# Side-chain choices in a minibinder for a bacterial DUF4325 protein

The target is a bacterial DUF4325 domain-containing protein, possibly just one domain of it. Its site combines a glycine-rich loop, the start of the following helix, and a neighbouring acidic stretch. The binder is a helical minibinder of 82 residues.

Target sequence: MEKIEISVLKHFSPTPGPRYIHEGKFSGELFRQTVLYPKVSEAIEKNIPFEVNLDKTAGYGTSFLEESFGGLIRIHKLSYDKILSLMTLISKEEDYLIDDVNEYLNDANEESKK

Starting binder: MSERIRYIYYRYIYEKYDRRFKDMRYVYRVGVRYFGGLSEEIQERLFDRLLDLYEEGFDFDAISDVLDILDFVRDLLEDLGV

Every structure and every verdict on binding here comes from computation, with nothing measured. Each variant is built on and compared with the parent sequence, meaning the best design so far.

## Binder helix 2 and its surroundings

The first variant combines R19K, K22A and R29D. Binder R19 and K22 rest against target T62, K22 also forms salt bridges with target D100 and E103, and binder R29 pairs with target E94. I'd call this combination a heavy loser for predicted binding. No reliable complex emerges. Removing positive charges and adding a carboxylate opposite an acidic surface is a plausible cause, though no single substitution can be blamed.

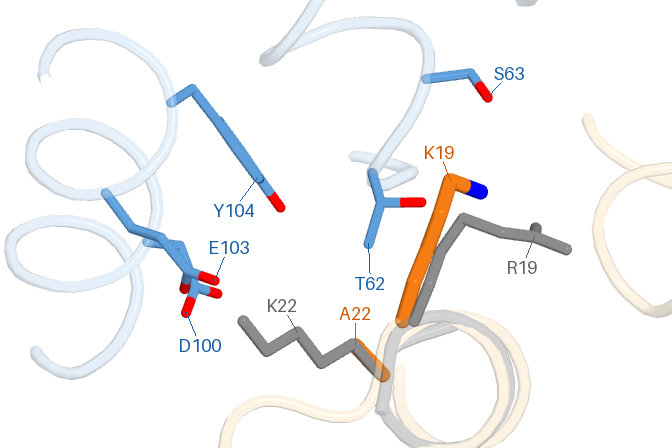
K22A and R19K overlaid on the parent's pose near target T62, D100 and E103, with old side chains gray, new ones orange and target residues blue. These views use one predicted model apiece and draw its polar contacts as dashes; the description keeps to bonds found in a majority of the models.

Next come Y17E, D23S and R33Q. Binder Y17 lies against target E103, and binder D23 hydrogen-bonds to the backbone and side chain of target T62. Binder R33 reaches the target's T57 backbone and E93 carboxylate. Modelled with the target, this variant is seemingly a far weaker binder. Its placement is uncertain, but lost polar contacts and a new acid beside target E103 could both contribute.

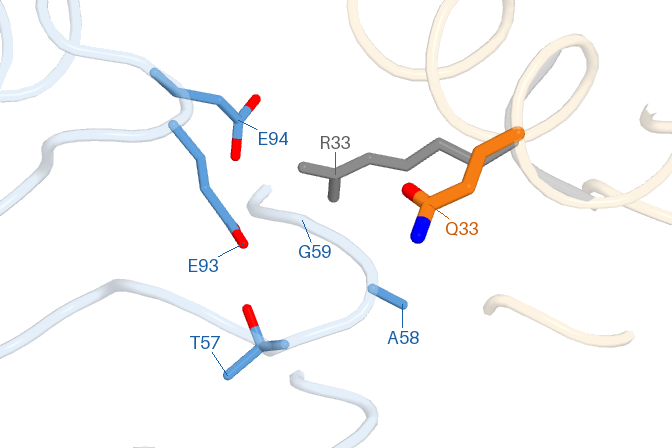
R33Q overlaid on the parent's pose, with target T57, A58 and E93.

Another variant carries K22Y, D23N and V30G. Binder K22 and D23 meet at target T62, with the lysine also pairing with target acids, while binder V30 only grazes target A58. Predicted binding is much weaker than that of the parent sequence. There is no dependable pose to inspect, but I suspect that losing the lysine's charge and altering the aspartate's hydrogen bonding both matter.

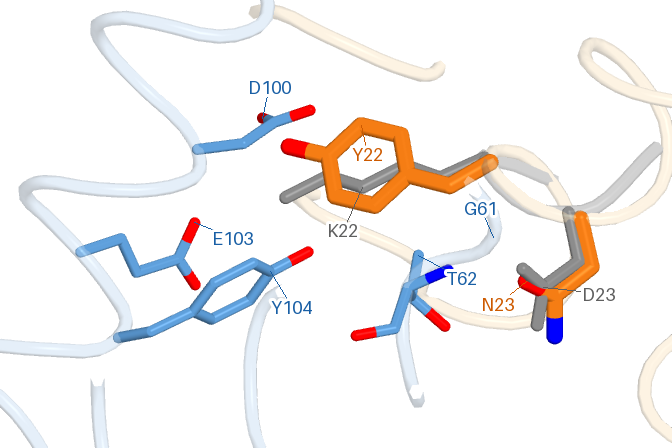
K22Y and D23N placed on the parent's pose beside target T62, D100 and E103.

Y9K changes binder helix 1, where the tyrosine has no consistent contact with the target. Grafting it onto the parent sequence loosens the predicted grip. The binder no longer settles convincingly, and the contacts do not explain why.

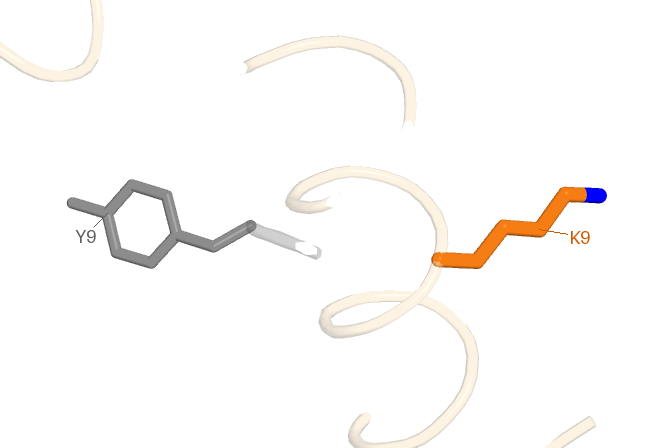
Y9K overlaid on the parent's pose, with no target residue near enough to draw.

## Around target T62 and S63

D23E lengthens the binder aspartate that hydrogen-bonds to target T62, keeping its charge. If the binder is given this substitution, it is expected to bind far worse. No trustworthy pose results. The likely lesson is that reach matters: one extra methylene can carry a carboxylate out of register with a backbone amide and a hydroxyl.

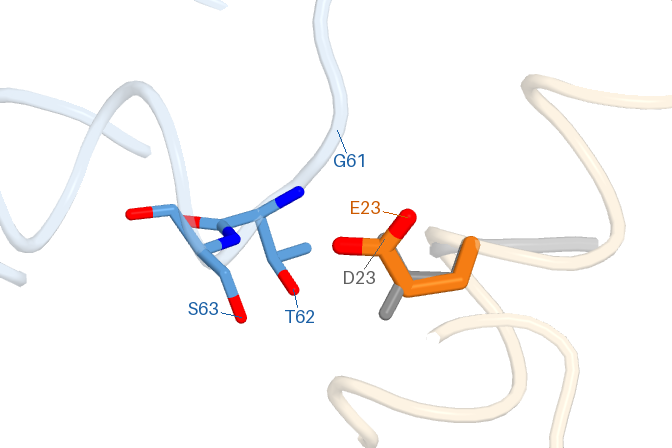
D23E superimposed on the parent's pose at target G61, T62 and S63.

D61Q replaces a binder loop residue that hydrogen-bonds to target S63. On the prediction, I'd call it a loser by a wide margin. The complex is poorly defined. Glutamine can still form hydrogen bonds, so the serine probably favors aspartate's shorter reach, its charge, or both.

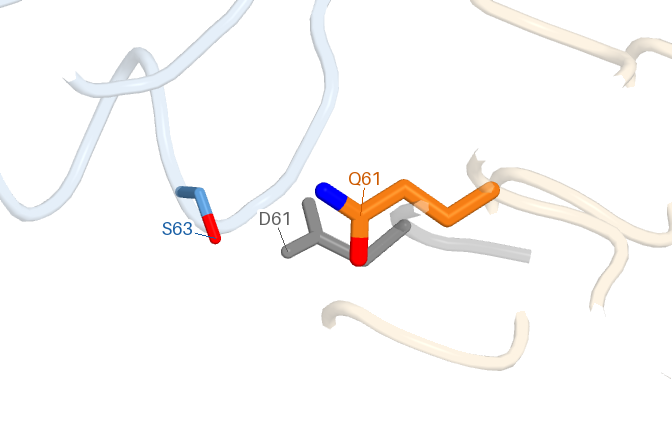
D61Q overlaid on the parent's pose next to target S63.

K22R, R29Y and V66I arrive together. Binder K22 pairs with target D100 and E103, binder R29 with target E94, and binder V66, on helix 4, leans on target T15. The modelled variant appears to be a much weaker binder, with no clear docking position. R29Y is the most drastic chemical change, since it removes a charge, but the larger side chains at the other positions may also fit badly.

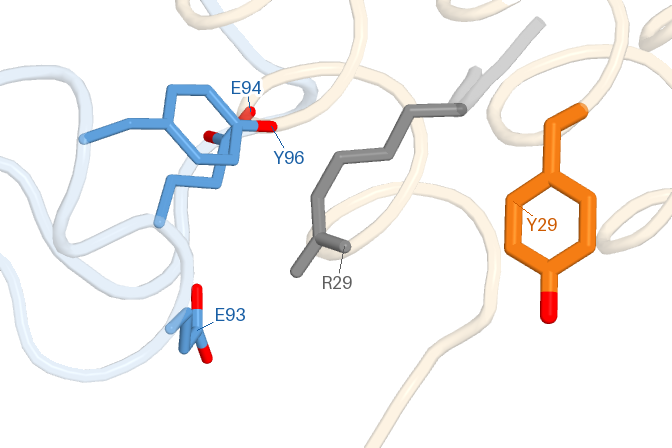
R29Y placed on the parent's pose among target E93, E94 and Y96.

## The glycine-rich loop and its flanks

Y26R replaces the binder ring that lies across target G59, Y60 and G61. Here the computed binding is far weaker than the parent sequence's, and no new contacts can be assigned with confidence. Glycines leave the backbone exposed, and a long, flexible, charged side chain probably covers that surface less well than a ring.

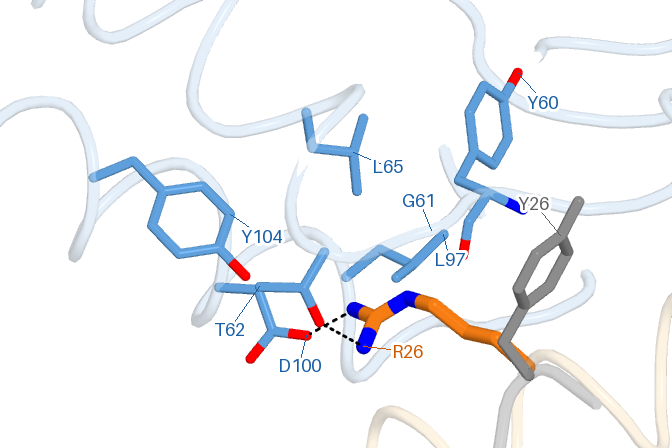
Y26R with target Y60, G61, T62 and D100.

The next set is D23A, R29S and D61L, at binder positions that make polar contacts with target T62, E94 and S63, respectively. Adding it to the parent sequence greatly loosens the predicted grip. No credible arrangement is found. Alanine and leucine side chains cannot hydrogen-bond and serine cannot form a salt bridge, so several anchors probably go at once.

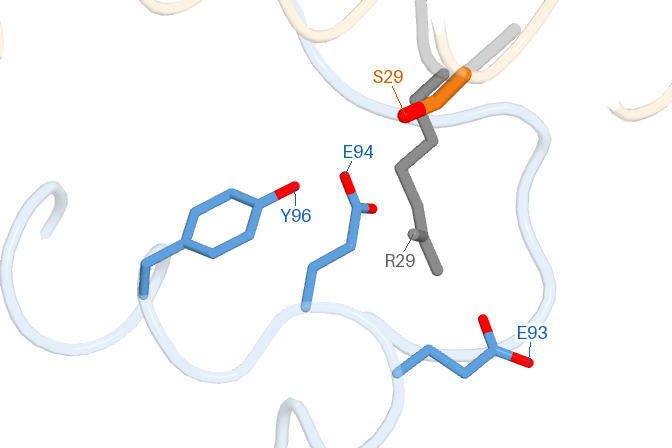
R29S overlaid on the parent's pose near target E93, E94 and Y96.

Y17R, Y26H and L67D are tried together. Binder Y17 touches target E103, binder Y26 covers the glycine-rich loop, and binder L67 has no persistent target contact. Given these substitutions, the binder is expected to bind far better, and this becomes the parent sequence.

Binder H26 keeps the loop packing and adds a hydrogen bond to the target's G61 backbone. Binder D67 gains a salt bridge with target K25, while binder R17 only brushes target E103. A compact polar ring and better charge matching are reasonable explanations, but the credit cannot be divided.

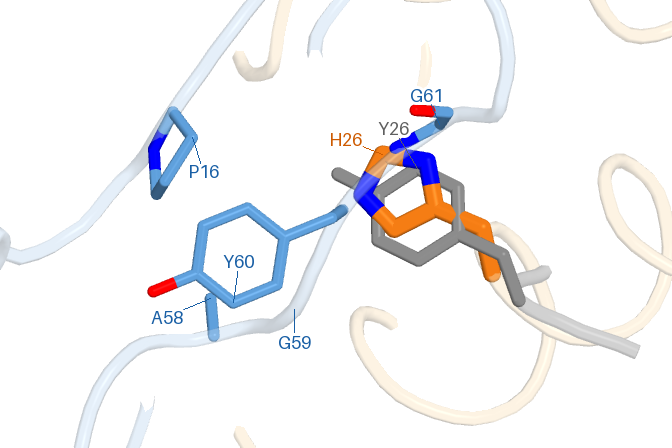
Y26H beside target G59, Y60 and G61.

## The surface around target E94 and Y96

R25V, R29Y and R33G all alter binder helix 2. In the new parent sequence, R25 rests on target Y96. Binder R29 pairs with target E93 and E94 and hydrogen-bonds to the target backbone at T57 and A58, while binder R33 skims the same area. I'd call this trio a severe loser for predicted binding. It yields no reliable pose, and the loss of the R29 network is my main suspect.

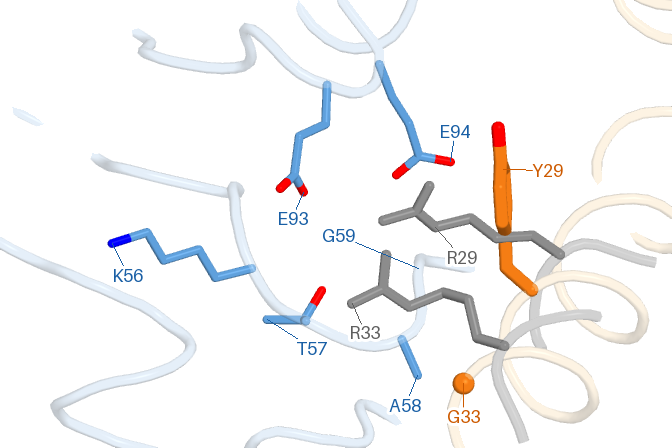
R29Y and R33G with target T57, A58, E93 and E94.

Y9K is now tested on this parent sequence, where binder Y9 still lacks a steady target partner. Modelled in complex, the variant looks like a far weaker binder. Its position is unresolved, and the interface contacts offer no explanation.

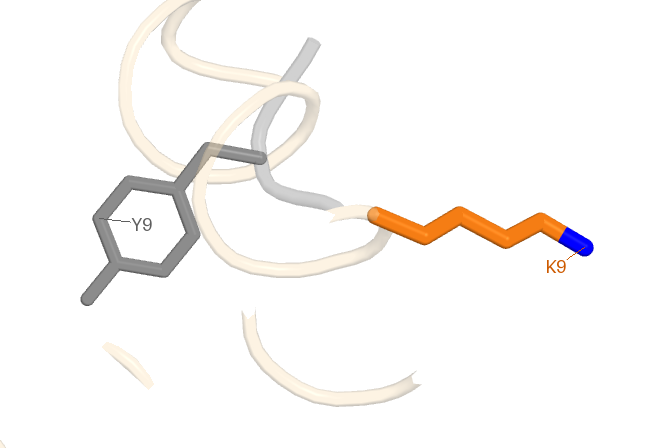
Y9K superimposed on the parent's pose, with no target residue within drawing range.

R29I alone changes the binder arginine that links target E93 and E94 with the T57 and A58 backbone. Its predicted binding is far weaker than that of the parent sequence. Binder I29 sits against target A58, and binder I13 picks up target Y96. These nonpolar contacts apparently cannot replace the salt bridges and hydrogen bonds of a guanidinium group.

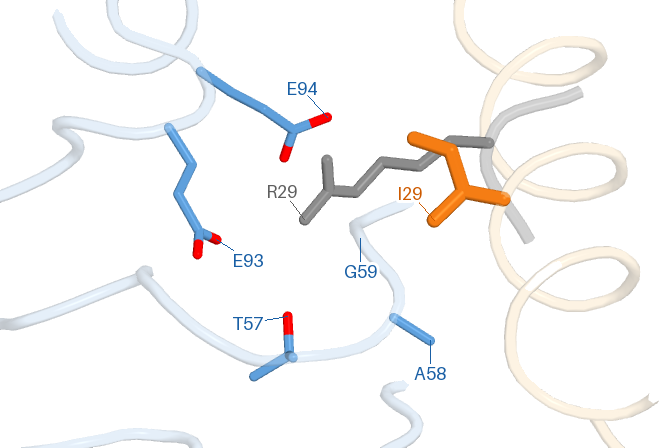
R29I with target T57, A58, E93 and E94.

R25F exchanges the binder arginine lying against target Y96 for an aromatic residue. Grafting it onto the parent sequence improves the predicted grip, and it is carried forward.

Binder F25 itself makes no lasting target contact. Elsewhere, binder I13 meets target Y96, binder Y14 hydrogen-bonds to target D95, and binder R17 pairs with target D100. The hydrogen bonds from binder H26 to target G61 and from binder R29 to target T57 and A58 disappear. The benefit therefore seems indirect, perhaps a shift that brings helix 1 against the target.

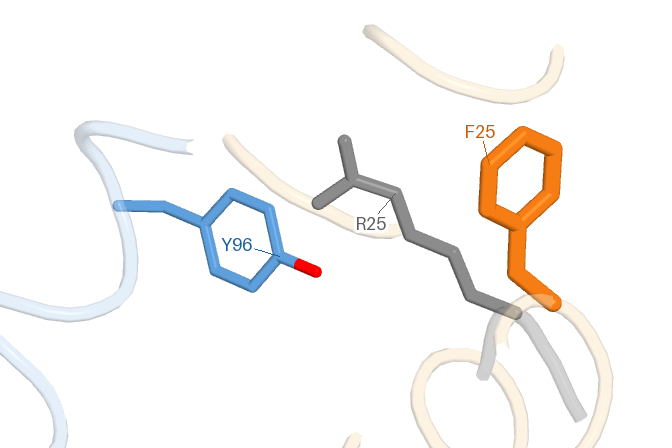
R25F next to target Y96.

Y9K is applied to the parent sequence containing F25, in which binder Y9 contacts target Y96. With this substitution, the binder is expected to bind better, and it is kept. Binder K9 forms a salt bridge with target E94, and binder V30 settles against target A58.

The same substitution scored poorly in both earlier backgrounds. My reading is that R25F brings position 9 into the interface, where a lysine can finally reach an acid.

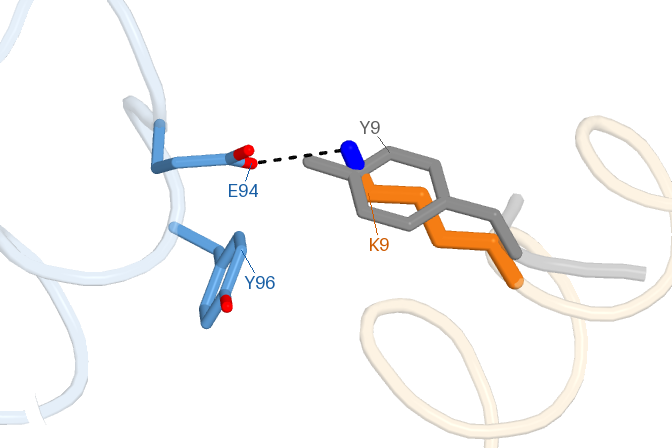
Y9K with target E94 and Y96.

## The hydroxyls of target T62 and S63

D23Y puts a large ring where binder D23 hydrogen-bonds to the backbone and hydroxyl of target T62. I'd call it a major loser for predicted binding. No convincing complex forms in the model. Together with D23E, this suggests that the start of the target helix needs a short acceptor in just the right place.

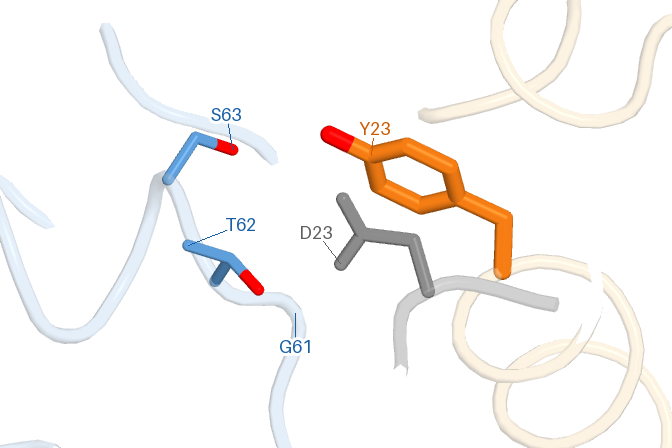
D23Y with target G61, T62 and S63.

D61Y makes the same exchange at the binder aspartate hydrogen-bonded to target S63. The modelled variant is seemingly a weaker binder, so the parent sequence stays. Binder Y61 rests against target S63 without the hydrogen bond.

Binder R29 regains its bond to the target's T57 backbone. Binder R19 loses both its close like-charge approach to target R19 and its hydrogen bond to target T62. The lost bonds to the target's hydroxyls plausibly outweigh the gains.

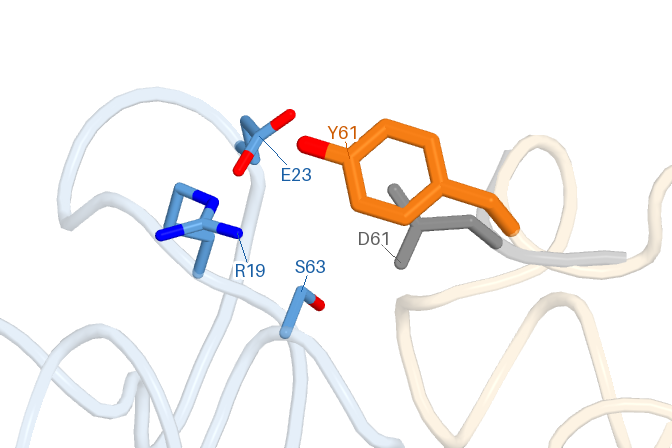
D61Y with target R19, E23 and S63.

## The whole interface

The best design carries Y9K, Y17R, R25F, Y26H and L67D. It is predicted to bind far better than the start, and its interface is modelled with confidence.

Final sequence: MSERIRYIKYRYIYEKRDRRFKDMFHVYRVGVRYFGGLSEEIQERLFDRLLDLYEEGFDFDAISDVDDILDFVRDLLEDLGV

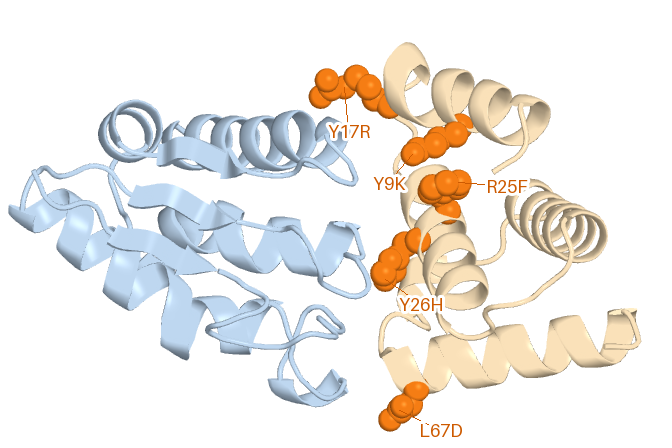
The final complex, with the target pale blue, the binder pale orange and side chains that differ from the start as orange spheres.

The predictions favor short aspartates at binder positions 23 and 61, hydrogen-bonded to target T62 and S63. They also favor a ring at binder position 26 over the glycine-rich loop. Histidine there bonds to the target's Y60 backbone in the final model, though it was never tested alone.

Along the acidic stretch, they favor well-placed positive charges. Binder R29 has the clearest support and shares target E94 with binder K9, while binder K22 and R17 pair with target D100 and E103, respectively. Packing completes the surface, with binder I13 and Y14 on target Y96, binder V30 on target A58, and binder V66 on target T15.

On the binder, the predictions argue against enlarging either aspartate, putting arginine at 26, or removing the charge at 29. Positive charge does not help everywhere: phenylalanine ranks above arginine at 25, and lysine at 9 is favored only with that phenylalanine in place.